A protein surface that sets greasy side chains among acidic ones poses a double problem: a binder has to cover the nonpolar patch without stranding the charges around it. The site considered here, on a bacterial SnoaL-like domain-containing protein, is such a surface, formed by strands and their neighbouring loops. All structures and binding outcomes that follow are predicted, not measured.

The target sequence is: MLKELTERYIKVFGEKDLNSVSLLFDDDFVLEDPIVKRVEGKSKSLEIVKNIFNSCDKLSFSAKNIYMEDDITIIEFVLVLDKQRLEGVDIIKWENEKMKELRAYLDIPKG

The starting binder, a helical miniprotein of 94 residues, is: SEEAKKKIKKILEKIEKFMEKAYSEPPEKAKKEYEEIEKDLEELVKLIENKEDRKRVLIPAVLIKFQARRYAKYPDPRAREIYERLKKVLKEIQ

Co-folded model of the target and the binder:
């Protein structure tokens, strides 16, 4: 079920487990967020994730809420990278139990 | 459905009022207003029979919950864009 797959993504991302994250990405996976814009392809997207994992010593990724409808799940998340706390929303489109697209929206503190 | 149409019209009115005055109000009052909009959207999603239309409302409904707090603090064109997008979706599914 998509909720269980989404919870697995949250768990393995929080553990910095790049290999397990890779198993969830479709070969044509697309990552989109306000920082990296649009990244097409599983390999390029995993490099972004690897850079996030390498950017910090401690990573915590948790869901305040998970929403599901049809072929999408939505995570209202808290991401902590060392001492920096970020909140946001990940919108994940699923196909054949793989992540086809993730669009992220971040609540960047007032800058 | 007729019930969904009535709910949509009411939500659109609340959104326009909120966008007009949110950052000119105390934060606690603005919070109550966007929480009402969020509750109405959750109820609306349950009234929509078409799964694609439910997704089209659910996505911006969650984004508004996240961004409404930001918009109520200060005028932010990107938060406004999410409200405008939601209005467009609601008008299209009427």
């Amino acid at each position: 079920m998509l909720k269980e797959l989404t919870e697995r993504y949250i768990k393995v991302f929080g553990e910095k487990d790049l290999n397990s994250v890779s198993l969830l990405f479709d070969d044509d996976f697309v990552l989109e967020d306000p920082i990296v814009k649009r990244v097409e392809g599983k390999s390029k997207s995993l490099e972004i994730v690897k850079n996030i994992f390498n950017s910090c010593d401690k990573l915590s990724f948790s869901a305040k809420n998970i929403y599901m409808e049809d072929d999408i799940t939505i995570i209202e998340f808290v991401l902590v990278l060392d001492k920096q706390r970020l909140e946001g929303v990940d919108i994940i489109k699923w196909e054949n139990e793989k992540m086809k697209e993730l669009r992220a929206y971040l609540d960047i503190p007032k800058g | 459905s007729e019930e969904a149409k009535k709910k949509i019209k009411k939500i659109l009115e609340k959104i326009e009022k909120f966008m007009e005055k949110a950052y000119s109000e105390p934060p606690e009052k603005a919070k109550k207003e966007y929480e009402e909009i969020e509750k109405d959207l959750e109820e609306l999603v349950k009234l929509i029979e078409n799964k694609e239309d439910r997704k089209r409302v659910l996505i911006p409904a969650v984004l508004i919950k996240f961004q409404a707090r930001r918009y109520a603090k200060y005028p932010d064109p990107r938060a406004r864009e999410i409200y405008e997008r939601l209005k467009k979706v609601l008008k299209e599914i009427q």

The binder lays its third helix across the strands. At one end, its R54 and K55 face the target's acidic E69, D70 and D71. In the middle, its L58, I59, V62 and L63 cover the target's Y67, I72, I74, V89, I91 and Y105. Farther along, its K65, F66 and R70 reach a more polar region around the target's E76, E87 and D107. Each design is made from the template, meaning the best design so far, and compared with it. Edits always name binder residues.

We begin with R54L+I59L. R54 forms a salt bridge with the target's E69, and I59 rests against the target's I72 and I91. The design ranks far worse, and no reliable binding pose emerges. Leucine cannot replace the ion pair, and it branches differently from isoleucine, so either edit could be responsible.

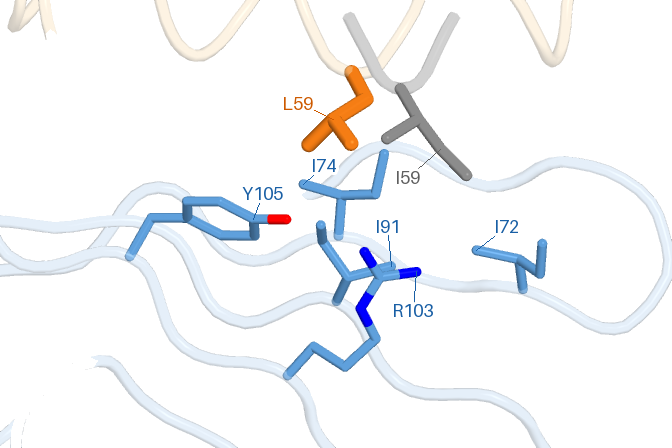
I59L beside target I72, I74 and I91, with the old side chain gray, the new one orange and the target's residues blue. These views use one predicted model apiece and draw its polar contacts as dashes; a bond that most other predictions lack is treated as absent in the text.

In R54K+K65M+R69D, the E69 salt bridge is again involved. Binder K65 hydrogen-bonds to target Y67 and pairs with E76, while binder R69 has no steady partner. The combination is predicted to be neutral, and the template stays. K54 still touches E69 without the salt bridge, and M65 leans on Y67. The new D69 lies near the target's like-charged E87, but binder R70 gains a salt bridge to E87, which may offset the losses.

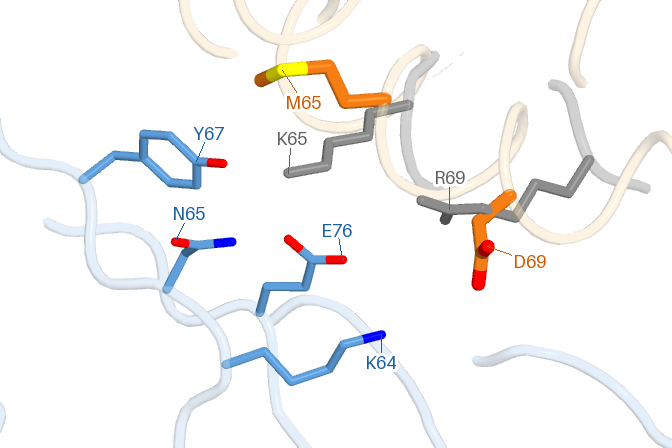
K65M and R69D with target K64, N65, Y67 and E76.

L63Y+F66E alters two nonpolar residues. L63 touches target V89 and Y105, and F66 spreads over E87, V89, Y105, L106 and D107. Computed binding goes down sharply, leaving no dependable model of the complex. Tyrosine may crowd the space that leucine fills, and glutamate would bring negative charge between two target carboxylates.

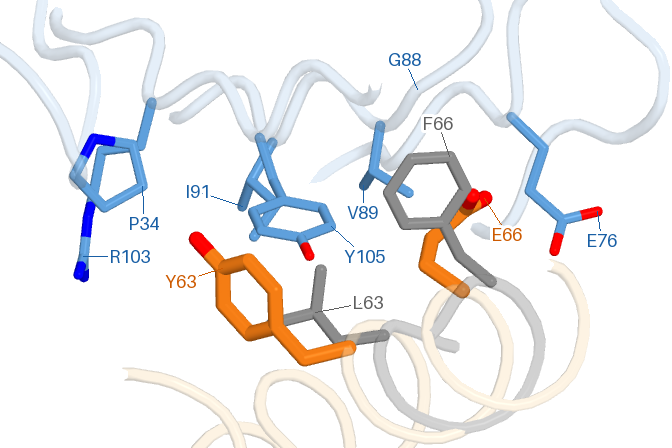
F66E and L63Y with target E76, G88, V89, I91 and Y105.

Next comes K55A+R69A. Binder K55 lies against target E69, D70 and I72 and forms salt bridges with D70 and D71, whereas R69 makes no lasting contact. The pair is predicted to be harmful, and the binder's placement becomes uncertain. K55A is the likelier cause, since alanine gives up both the charge and the reach that suit this acidic loop.

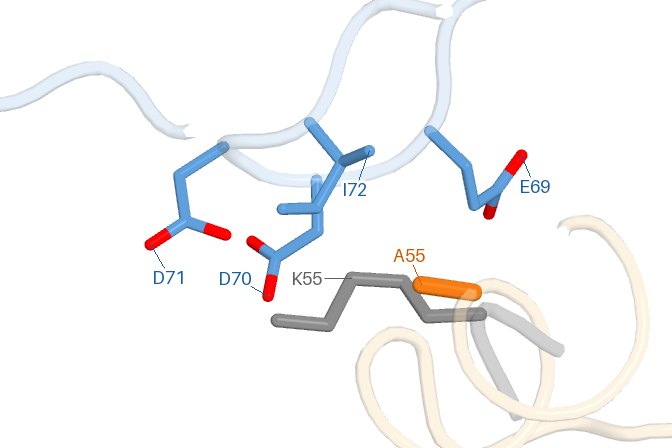
K55A with target E69, D70, D71 and I72.

E52N+L63Y replaces a binder glutamate that sits near the target's like-charged D70, along with the leucine on V89 and Y105. It scores far below the template, without a convincing pose. Removing a repulsion should do little harm, so suspicion falls on the bulky Y63, although that edit is not tested alone.

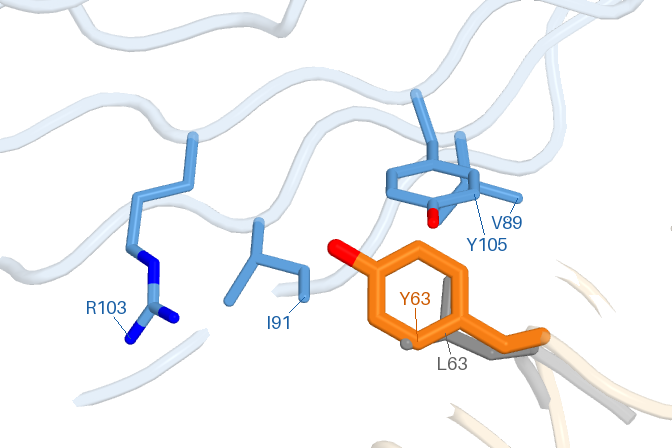
L63Y with target V89, I91, R103 and Y105.

R54Q+V62L changes the partner of target E69 and the valine nestled among target Y67, I74 and V89. The prediction is strongly deleterious, and no clear interface remains. Glutamine lacks the positive charge, and leucine's extra carbon may hold the helix away from the strands.

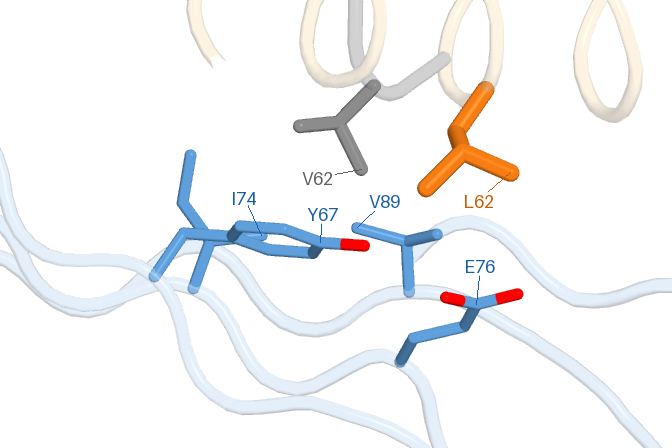
V62L with target Y67, I74, E76 and V89.

V62F+F66L moves the aromatic ring one helical turn, from the broad contact at 66 to the valine's place over Y67, I74 and V89. This design ranks much worse and finds no settled position. Plausibly the ring is too large for position 62, while leucine makes a poor substitute for a flat face at 66.

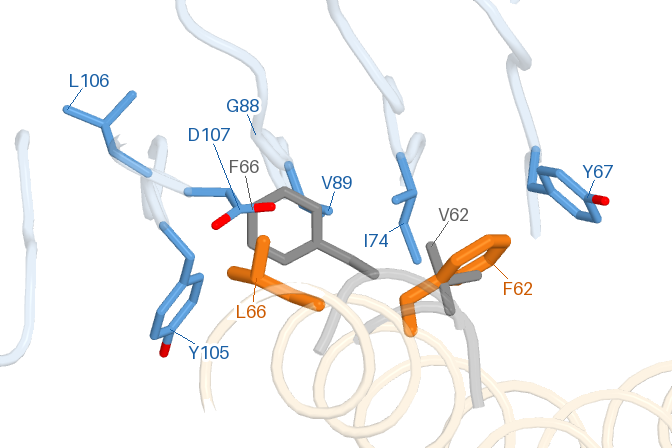
F66L and V62F with target Y67, I74, V89, Y105 and D107.

R54N+R70L replaces arginines at opposite ends of the interface. R54 pairs with target E69, and R70 pairs with D107 while hydrogen-bonding to the backbone of I108. The edits are predicted to be very harmful, with no trustworthy pose. Losing two positive charges against an acidic surface is a reasonable explanation, but their shares cannot be separated.

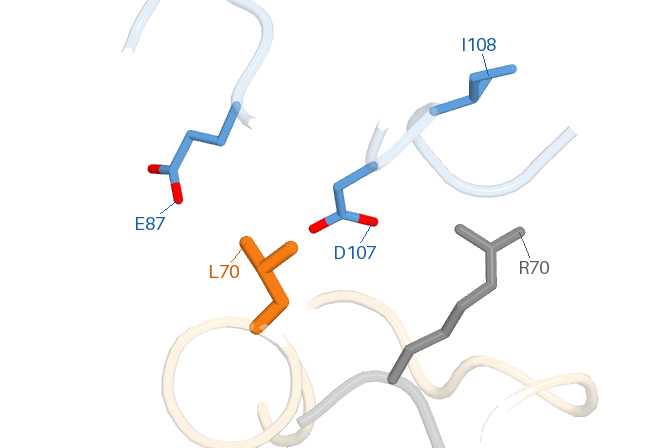
R70L, with the variant laid onto the earlier design's pose, beside target E87, D107 and I108.

Y34M+F66H combines an edit in the second helix, where Y34 has no steady target contact, with one at the ring that covers V89, Y105 and their neighbours. Computed binding goes up greatly, and this design becomes the template. H66 lies on target E87, G88, V89 and Y105 and hydrogen-bonds to D107. Binder R69 now pairs with E76 and R78 bonds to the backbone of L106, though R70 loses its bond to I108. Histidine probably suits this border between nonpolar and acidic surface because it is both flat and polar. M34 makes no steady contact, but an indirect contribution remains possible.

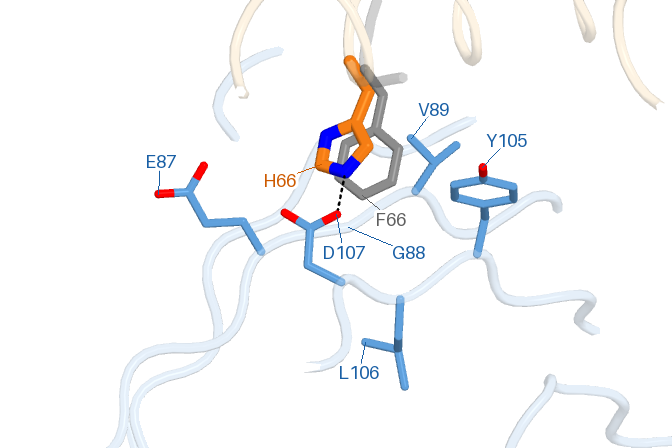
F66H with target E87, G88, V89, Y105 and D107.

K65A+Q67D+R69Q edits three polar contacts of the new template. K65 engages target Y67 and E76, Q67 hydrogen-bonds to Y105, and R69 pairs with E76 while lying near the positive K64. The set is predicted to be harmless but no help, so it is not kept. A65 only grazes E76, Q69 only grazes K64, and D67 has no steady partner. These flanking contacts appear dispensable, perhaps because exposed polar groups are almost as well served by water.

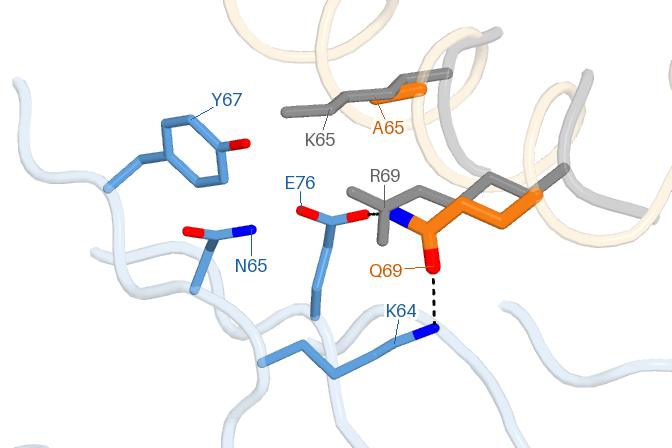
R69Q and K65A with target K64, N65, Y67 and E76.

R54H+H66L+R78M touches the E69 salt bridge, the ring bonded to D107, and the fourth-helix arginine that contacts target Y105 and the L106 backbone. It scores far below the template, and the pose is no longer reliable. All three edits weaken or remove polar interactions, so the loss cannot be assigned to one.

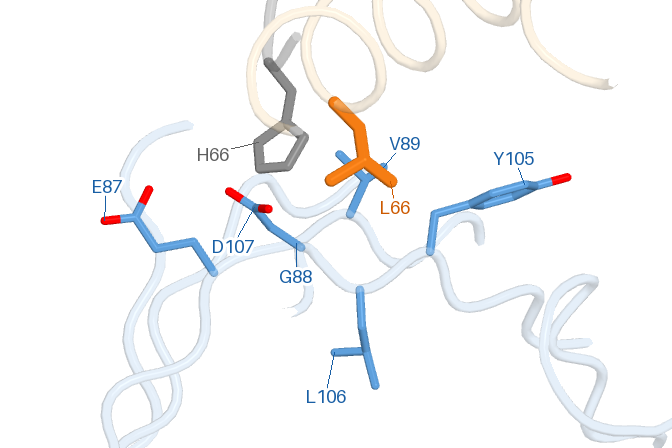
H66L with target E87, G88, V89, Y105 and D107.

A22K+A61I enlarges alanines in the first and third helices, neither of which steadily touches the target. The result ranks far worse. The new side chains make no steady contact either, yet binder L58 and K65 lose touch with target Y67, and V62 with E76. Contacts alone do not explain so large a drop; the added bulk may disturb the binder's own packing.

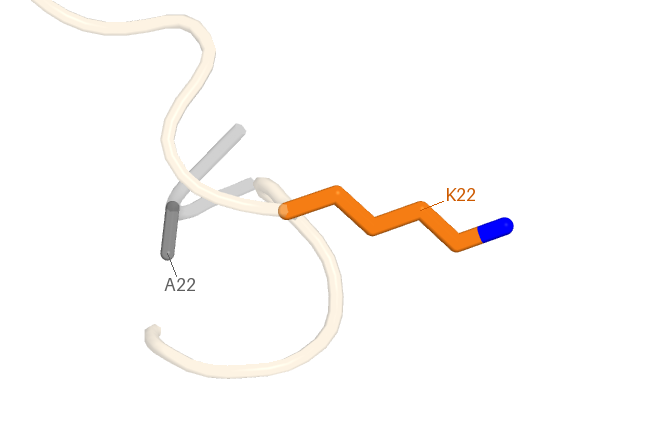
A22K, with the old binder laid onto the new pose and no target residue close enough to be drawn.

K65G+H66Y+R70Q changes the lysine on target Y67 and E76, the histidine bonded to D107, and the arginine paired with D107. The combination is predicted to be beneficial, and all three edits enter the template. Y66 covers E76, E87, G88 and V89 and hydrogen-bonds to the backbone of E87 and to D107. Q70 bonds to E87, G65 has no steady contact, and binder L58 gains contact with E69. A ring that also makes hydrogen bonds again seems to fit, though the gain belongs to the trio.

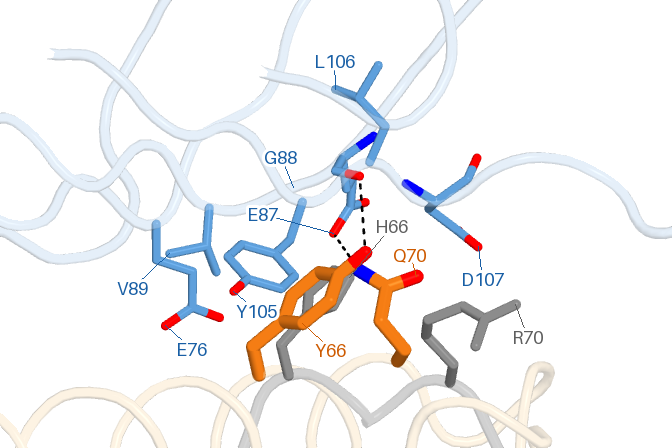
H66Y and R70Q with target E76, E87, G88, V89 and D107.

K51H+L63N replaces a lysine resting on target D70 and the leucine over V89 and Y105. Computed binding falls steeply, and no credible pose is found. Asparagine would place a polar amide on a greasy patch, and histidine would remove most of the positive charge beside D70. Both could contribute.

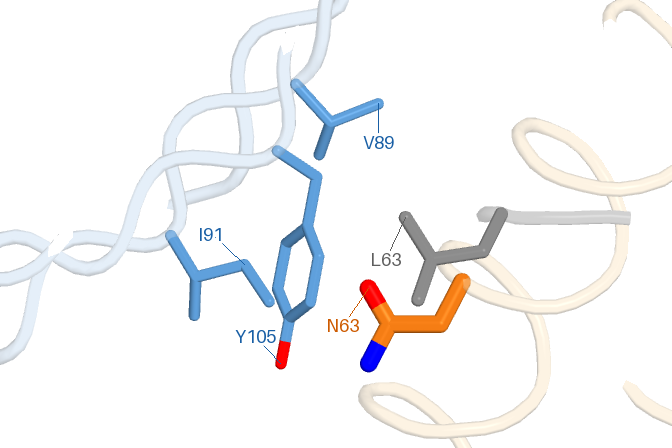
L63N with target V89, I91 and Y105.

I59M+L63F+K73H alters the contact with target I72 and I91, the contact with V89 and Y105, and a lysine with no steady partner. The design is predicted to be strongly deleterious, its placement unresolved. Phenylalanine keeps position 63 nonpolar, so if that edit is the cause, shape matters there as well as greasiness.

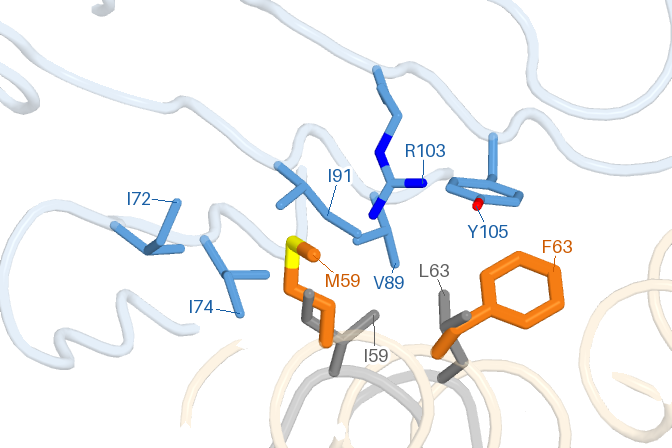
I59M and L63F with target I72, I74, V89, I91 and Y105.

I59M+R78M pairs the same edit over I72 and I91 with replacement of the arginine bonded to the target's L106 backbone. It scores below the template. M59 still touches both isoleucines, but M78 has no steady contact, so the lost hydrogen bond is a plausible cost. Because the pose survives I59M here, the previous design's larger drop probably involves L63F or K73H.

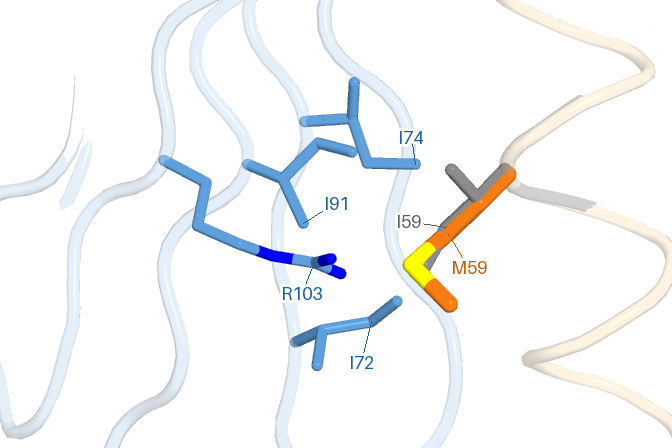
I59M with target I72, I74, I91 and R103.

Y66F+Q70R restores two starting residues, replacing the tyrosine bonded to target E87 and D107 and the glutamine bonded to E87. Computed binding is essentially unchanged, and the template stands. F66 keeps the packing without the hydrogen bonds, R70 forms salt bridges with both E87 and D107, and binder V62 loses contact with V89. The ion pairs may compensate for what the hydroxyl provided.

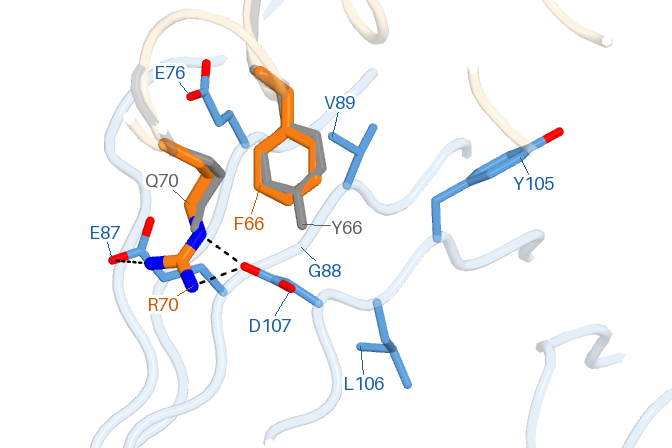
Y66F and Q70R with target E76, E87, G88, V89 and D107.

Y66H+P75Y edits that same tyrosine, which spans target E76, E87, G88 and V89, and a loop proline with no steady target contact. The pair is predicted to be helpful and is kept. H66 hydrogen-bonds to both E76 and D107, Y75 rests against target K110, and binder Q70 gains a bond to D107. The gain could come from the tighter polar network, the added loop contact or both.

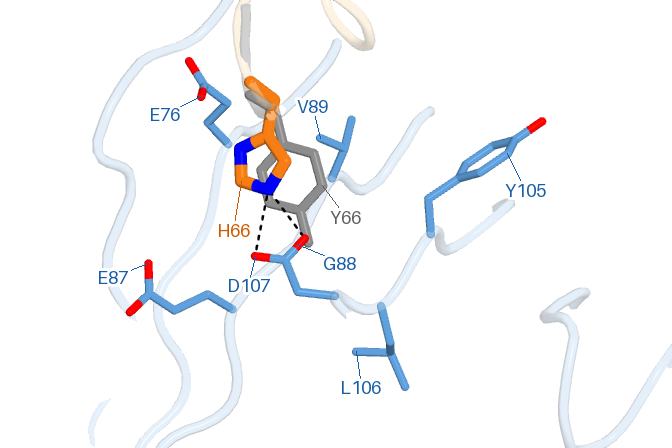
Y66H with target E76, E87, G88, V89 and D107.

This design is the best overall. It carries Y34M+K65G+F66H+R70Q+P75Y relative to the start, ranks far better in predicted binding, and has a confidently modelled interface.

Its sequence is: SEEAKKKIKKILEKIEKFMEKAYSEPPEKAKKEMEEIEKDLEELVKLIENKEDRKRVLIPAVLIGHQARQYAKYYDPRAREIYERLKKVLKEIQ

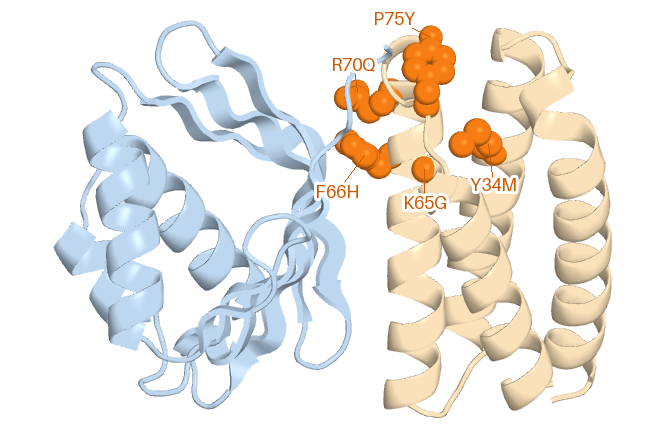
The whole final complex, with the target pale blue, the binder pale orange and the side chains that differ from the start as orange spheres.

For this target, the predictions favor a helix with a closely fitted aliphatic middle: binder L58, I59, V62 and L63 over target Y67, I72, I74, V89, I91 and Y105. Every design that enlarges 62 or replaces L63 ranks far worse, although other edits always accompany those changes. Toward the target's E69, D70 and D71, the predictions favor long, positive side chains, with arginine or lysine at binder 54 and lysine at 55.

At binder 66 they favor a flat ring, ideally histidine or tyrosine able to bond to the acidic surroundings, over leucine or glutamate. Glutamine or arginine at 70 can engage target E87 and D107, while R78 and Y75 extend the modelled interface to L106 and K110. Positions 65, 67 and 69 appear forgiving. The things to avoid are bulk or polarity in the aliphatic middle, loss of positive charge beside the acidic loop, and the assumption that residues away from the target, such as A22 and A61, can be enlarged freely.